Student: The target is the molybdopterin synthase sulfur carrier subunit from Alphaproteobacteria: MRLLYFAWIRQQTGIGEEEVPLPTGISDVSGLIEWLRERDANFSTALEDISALRVAVNQEFATFDTKITDRDEVALFPPMTGG

The starting binder is a nanobody, numbered sequentially along its chain: EVQLVESGGGLVQPGGSLRLSCAASGRDSSPDNMAWYRQAPGKGRELVAGIFFNYLPLYADSVKGRFTISRDNAKNTLYLQMNSLRPEDTAVYYCAANYDDGYYFDFEDEGLFDYWGQGTLVTVSS

Modelled complex:
Amino acid sequence: MRLLYFAWIRQQTGIGEEEVPLPTGISDVSGLIEWLRERDANFSTALEDISALRVAVNQEFATFDTKITDRDEVALFPPMTGG
Amino acid sequence: EVQLVESGGGLVQPGGSLRLSCAASGRDSSPDNMAWYRQAPGKGRELVAGIFFNYLPLYADSVKGRFTISRDNAKNTLYLQMNSLRPEDTAVYYCAANYDDGYYFDFEDEGLFDYWGQGTLVTVSS
Repeated sequence: MRLLYFAWIRQQTGIGEEEVPLPTGISDVSGLIEWLRERDANFSTALEDISALRVAVNQEFATFDTKITDRDEVALFPPMTGG
Repeated sequence: EVQLVESGGGLVQPGGSLRLSCAASGRDSSPDNMAWYRQAPGKGRELVAGIFFNYLPLYADSVKGRFTISRDNAKNTLYLQMNSLRPEDTAVYYCAANYDDGYYFDFEDEGLFDYWGQGTLVTVSS
């Protein structure tokens, strides 16, 4: 799967994008975030407060309950407003 | 040092189409956020559409389904395809850009955009 990190999330993790296999037993964004949070201290800090996060799946706004597969692209970014 | 240059404005009849372009120059990297604003005579400037890193477009309700924002990062150019134009779309259209990876972004906050173009006039009239 492809992962994208924007804004302060990119700065905190040190990564703008990567390709990783979706771990076995993870089927939604919430599970993916828990797995990412356990990766290292930078990810744990960046993803600690999910109220400060928004998610897109395949370039569409999504929720943390959105189902995902290993073929999906998931982007994490800060809250945005605009109309 | 950063320059935004709009083009593509003009006179068009109601129901017509125009495509606006905004070329960004003066830095090595593409802006983090870009937007189109417009200002009709006697009114304040309002957001039309925004795009986050050529990834997530946002639209004002008044233009949804008629206008399409897009970005070509290789050409460092922002586009606004305007279809089904109405007389109330008559305005000067401005390109705006920001290079800040902040903690949140509000496309309706003009103060968060550091760079602005000179504007291109769109007139929709029979």

Where do they meet?

Tutor: All structures and binding effects here are computed, not measured. The binder's CDR2 loop covers target strand residues including Phe6, Ala75 and Phe77. CDR3 reaches the target's helical Trp8 and Arg10 and follows its tail, Pro79 to Gly83.

Student: What do F52N and F53K do?

Tutor: The predicted effect is negative. Binder Phe52 and Phe53 lie against target Met80 and Phe6, respectively. Polar replacements probably suit those greasy partners poorly, though the variant cannot be placed reliably.

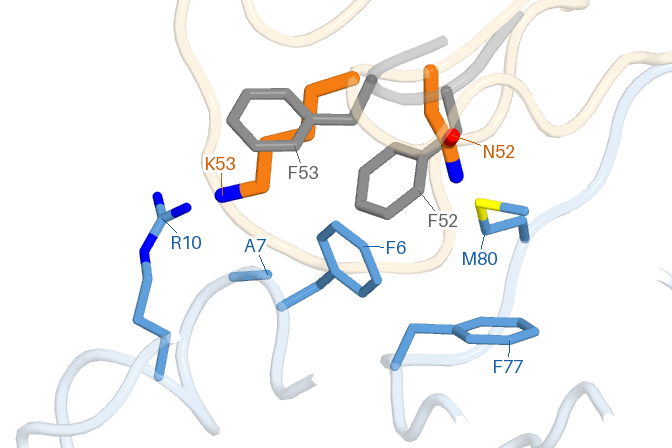
F52N and F53K overlaid on the baseline pose near target Phe6 and Met80, with old side chains gray, new ones orange and target residues blue. Throughout, dashed lines are the polar contacts of just the one model drawn; only those that persist from model to model count as bonds in the text.

Student: And F52L with Y55P?

Tutor: This variant is expected to be a weaker binder. Binder Tyr55 touches target Leu4, Phe6, Gln59 and Ala75 and hydrogen-bonds to Glu73. The new pose is uncertain, but proline lacks that reach and may distort CDR2.

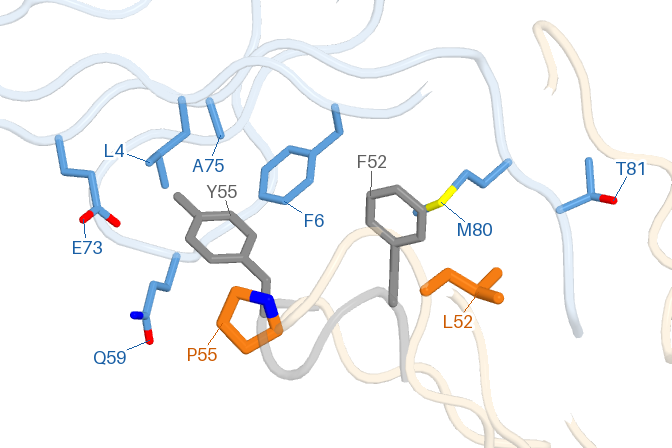
F52L and Y55P overlaid near target Phe6, Glu73 and Met80.

Student: F52R and Y103S?

Tutor: A predicted loss. With no dependable pose, I can only infer that arginine suits target Met80 poorly, or that serine cannot replace binder Tyr103's ring against target Trp8.

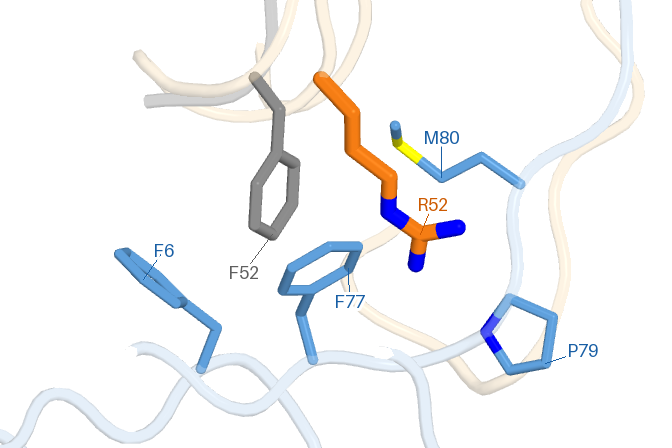
F52R near target Phe77 and Met80.

Student: What about D101E with D106L?

Tutor: Predicted binding is about unchanged, so the baseline stays. Glutamate could preserve binder Asp101's salt bridge to target Arg10, whereas leucine cannot copy binder Asp106's hydrogen bond to target Thr81. Their placement is unresolved.

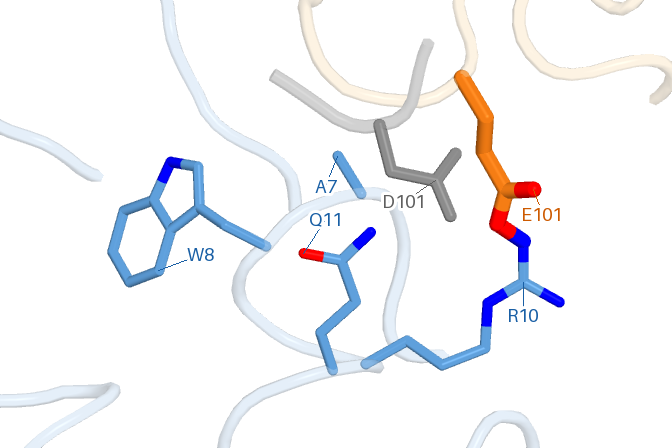
D101E near target Ala7 and Arg10.

Student: F53R and L56W?

Tutor: The variant is predicted to bind more weakly. Binder Leu56 rests on target Phe61 and Phe77, where tryptophan may be too bulky, while arginine would bring charge toward target Phe6. No trustworthy pose settles it.

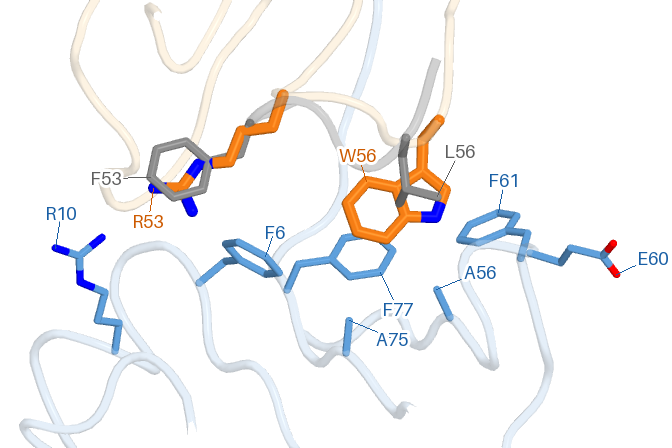
F53R and L56W near target Phe6, Phe61 and Phe77.

Student: Suppose F52L accompanies F53R?

Tutor: The predicted effect is again negative. The binder gives up rings that touch target Met80 and Phe6, plausibly reducing hydrophobic cover, although the resulting arrangement is unclear.

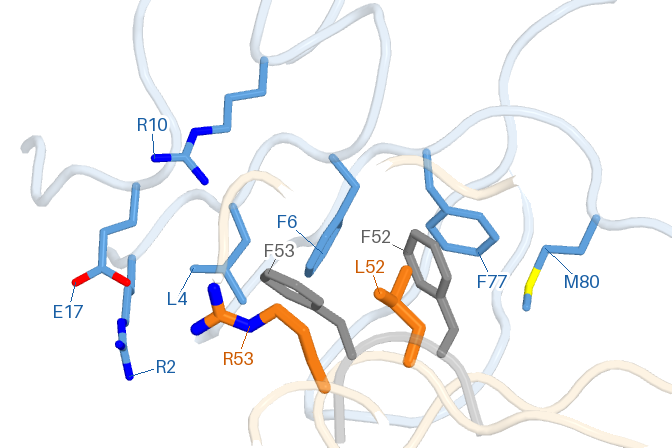
F52L and F53R near target Phe6 and Met80.

Student: Y55R with L58M?

Tutor: Weaker binding is expected. Flexible side chains replace binder Tyr55, over the target's strands, and binder Leu58, against target Phe61. They may fit less snugly, but their contacts are unknown.

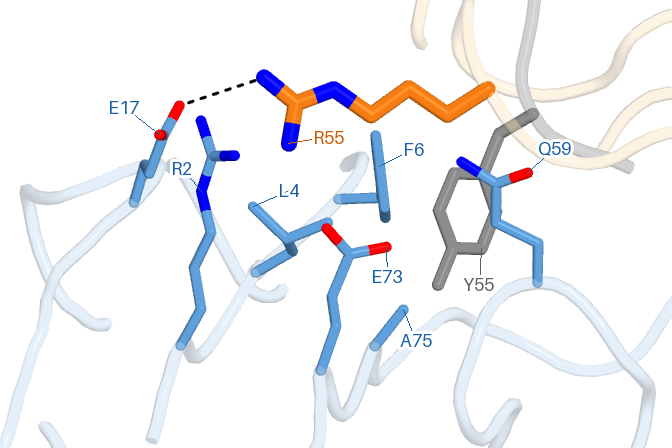
Y55R near target Phe6, Gln59 and Glu73.

Student: N33F and L56Q?

Tutor: A large predicted gain, and this becomes the baseline. In CDR1, Asn33 has no lasting partner, whereas Phe33 meets target Pro78 and Met80. Binder Gln56 keeps target Phe61 but loses Phe77. Binder Asp32 now touches target Phe6 and hydrogen-bonds to Ala7's backbone, while binder Tyr55 leaves target Leu4 and Phe6. The added hydrophobic contact may explain the gain, but neither change is tested alone.

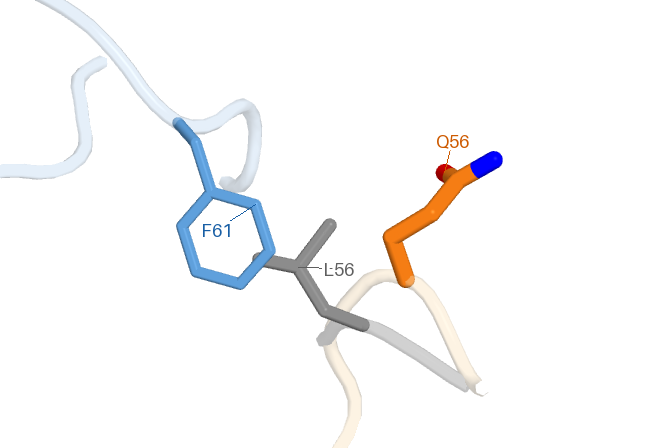
L56Q beside target Phe61, with the old binder overlaid on the new pose.

Student: How do Y104L and F107H fare?

Tutor: The variant is predicted to bind far more weakly. Binder Tyr104 lies on target Pro79 and Thr81, and binder Phe107 pairs backbones with that threonine. Backbone bonds need no particular side chain, but these rings may position CDR3. No reliable pose emerges.

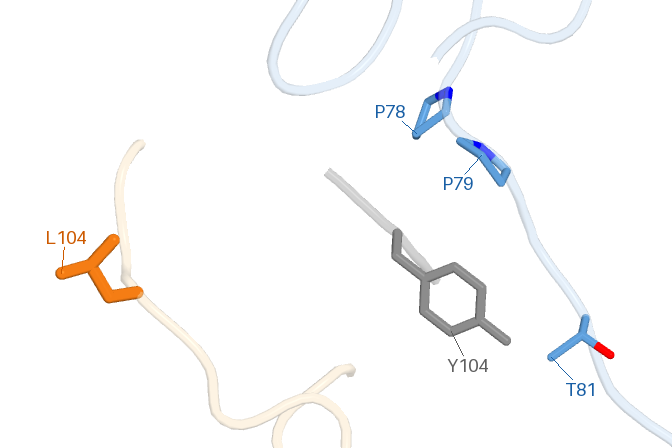
Y104L overlaid on the baseline pose near target Pro79 and Thr81.

Student: D101Y and D106Q?

Tutor: That brings a predicted loss. Binder Tyr101 keeps target Ala7 but trades Trp8 and Gln11 for Pro78, and binder Gln106 only grazes target Thr81. Binder Phe107's backbone bond also disappears, suggesting a looser hold on the tail.

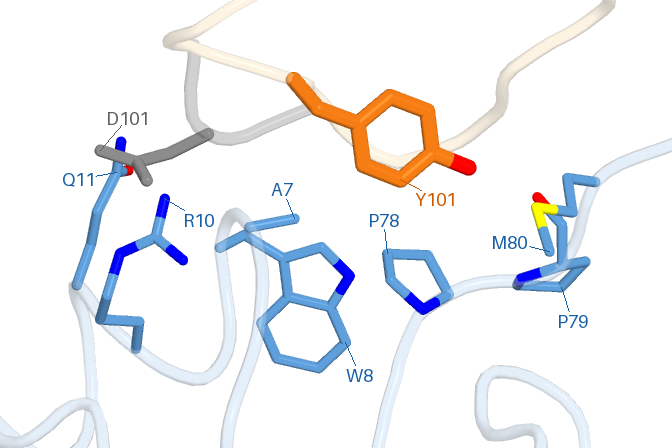
D101Y near target Ala7, Trp8 and Pro78.

Student: S29R with F52L?

Tutor: This is expected to be a stronger binder, and both changes carry forward. Binder Leu52 retains the ring's contacts with target Phe6, Phe77 and Met80, and binder Tyr55 regains target Phe6. Unlike serine, binder Arg29 reaches target Arg10. Like charges should repel, so improved packing may outweigh that cost.

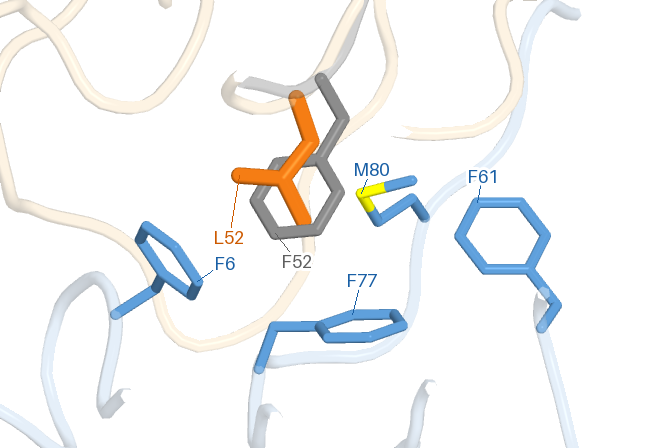
F52L among target Phe6, Phe77 and Met80.

Student: D32K and Y55L?

Tutor: The predicted effect is strongly negative. Binder Asp32 bonds to target Ala7's backbone and forms a salt bridge with Arg10; lysine pairs with target Glu17 instead. Binder Leu55 lacks tyrosine's bond to target Glu73 and sits toward Phe61 and Phe77. The pose shifts, perhaps through the charge reversal.

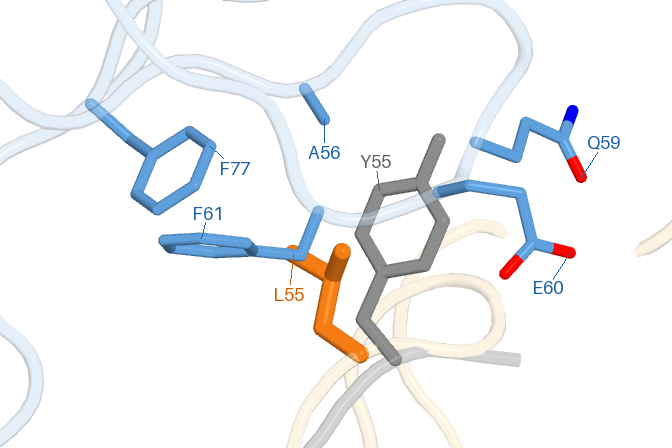
Y55L near target Phe61 and Phe77, with the old binder overlaid on the new pose.

Student: L52G plus F105L?

Tutor: Expect a much weaker binder. Glycine removes the side chain touching target Phe6, Phe77 and Met80. Binder Phe105 pairs backbones with target Pro79 and Thr81, which leucine might disturb, though the geometry is uncertain.

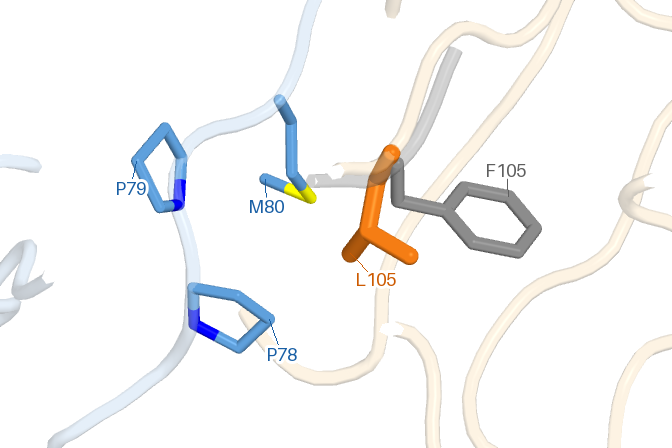
F105L near target Pro79 and Met80.

Student: Y55F and Q56L?

Tutor: The variant is predicted to bind more tightly and becomes the baseline. Binder Phe55 loses the bond to target Glu73 but keeps Phe6, Gln59 and Ala75. Restored binder Leu56 extends beyond target Phe61 to Glu60, Phe77 and Met80. Nonpolar packing plausibly repays the missing hydrogen bond.

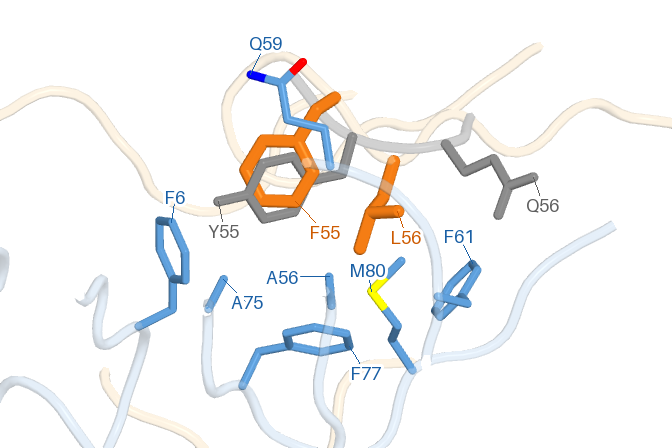
Y55F and Q56L near target Phe6, Phe61 and Phe77.

Student: D32S with Y104E?

Tutor: A large predicted loss. Serine cannot form aspartate's salt bridge to target Arg10, and glutamate replaces a ring against target Pro79 with a charge. Either could matter; the variant has no convincing pose.

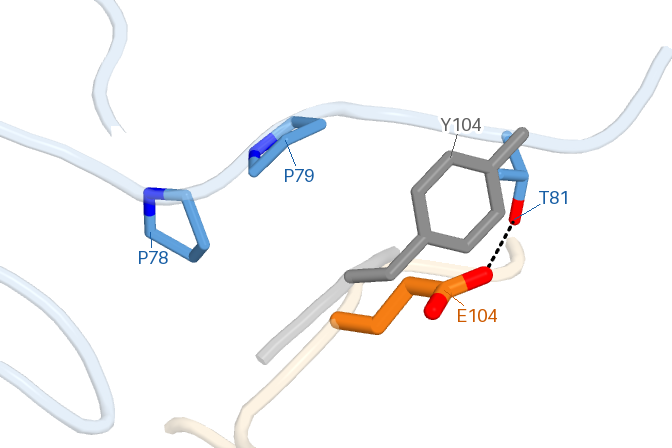
Y104E near target Pro79 and Thr81.

Student: L58V and Y104V?

Tutor: Binding is predicted to weaken. Binder Val58 keeps target Gly82 and binder Val104 keeps target Pro79, but both lose target Thr81, presumably because valine is too short.

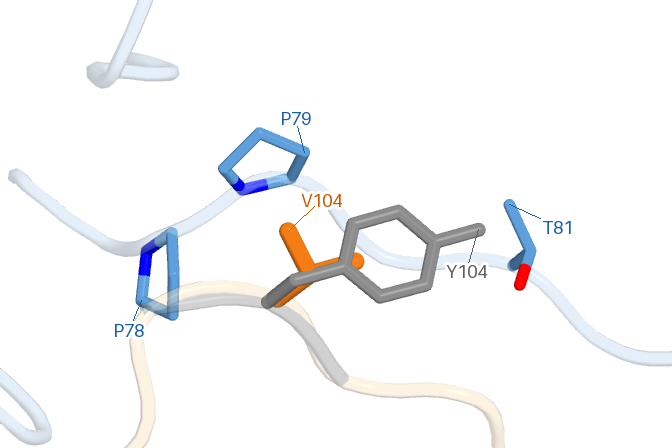
Y104V near target Pro79 and Thr81.

Student: Which design is best overall?

Tutor: The one carrying S29R, N33F, F52L and Y55F, predicted to bind far more tightly than the start, with moderate confidence in its interface: EVQLVESGGGLVQPGGSLRLSCAASGRDRSPDFMAWYRQAPGKGRELVAGILFNFLPLYADSVKGRFTISRDNAKNTLYLQMNSLRPEDTAVYYCAANYDDGYYFDFEDEGLFDYWGQGTLVTVSS

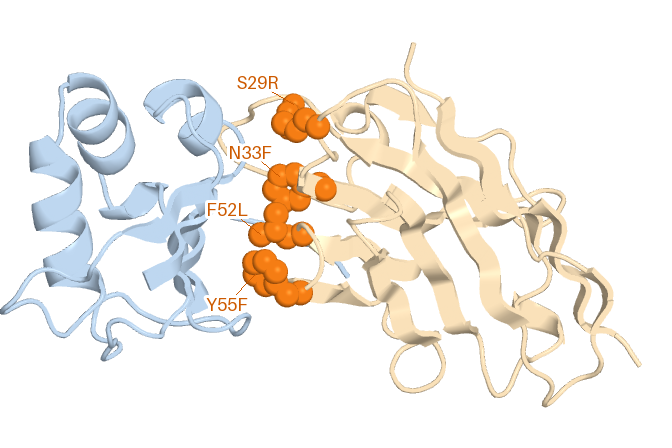
The final complex, target pale blue and binder pale orange, with side chains that differ from the start as orange spheres.

Student: So what does this target want?

Tutor: The predictions favor hydrophobic cover over target Phe6, Phe61, Phe77, Pro78 and Met80, supplied by binder rings at 33, 53 and 55 and leucines at 52 and 56. They favor acidic binder residues at 32 and 101 beside target Arg10, with binder Arg29 tolerated nearby, and binder Tyr103 against target Trp8. Along the target's tail, they favor the reach of binder Leu58 and Tyr104, plus backbone pairing through binder Phe105 and Phe107.

They disfavor variants that put positive charge at binder 52, 53 or 55, remove the acid at 32, or lose the ring at 104. Because changes come in pairs, each single-position preference remains an inference.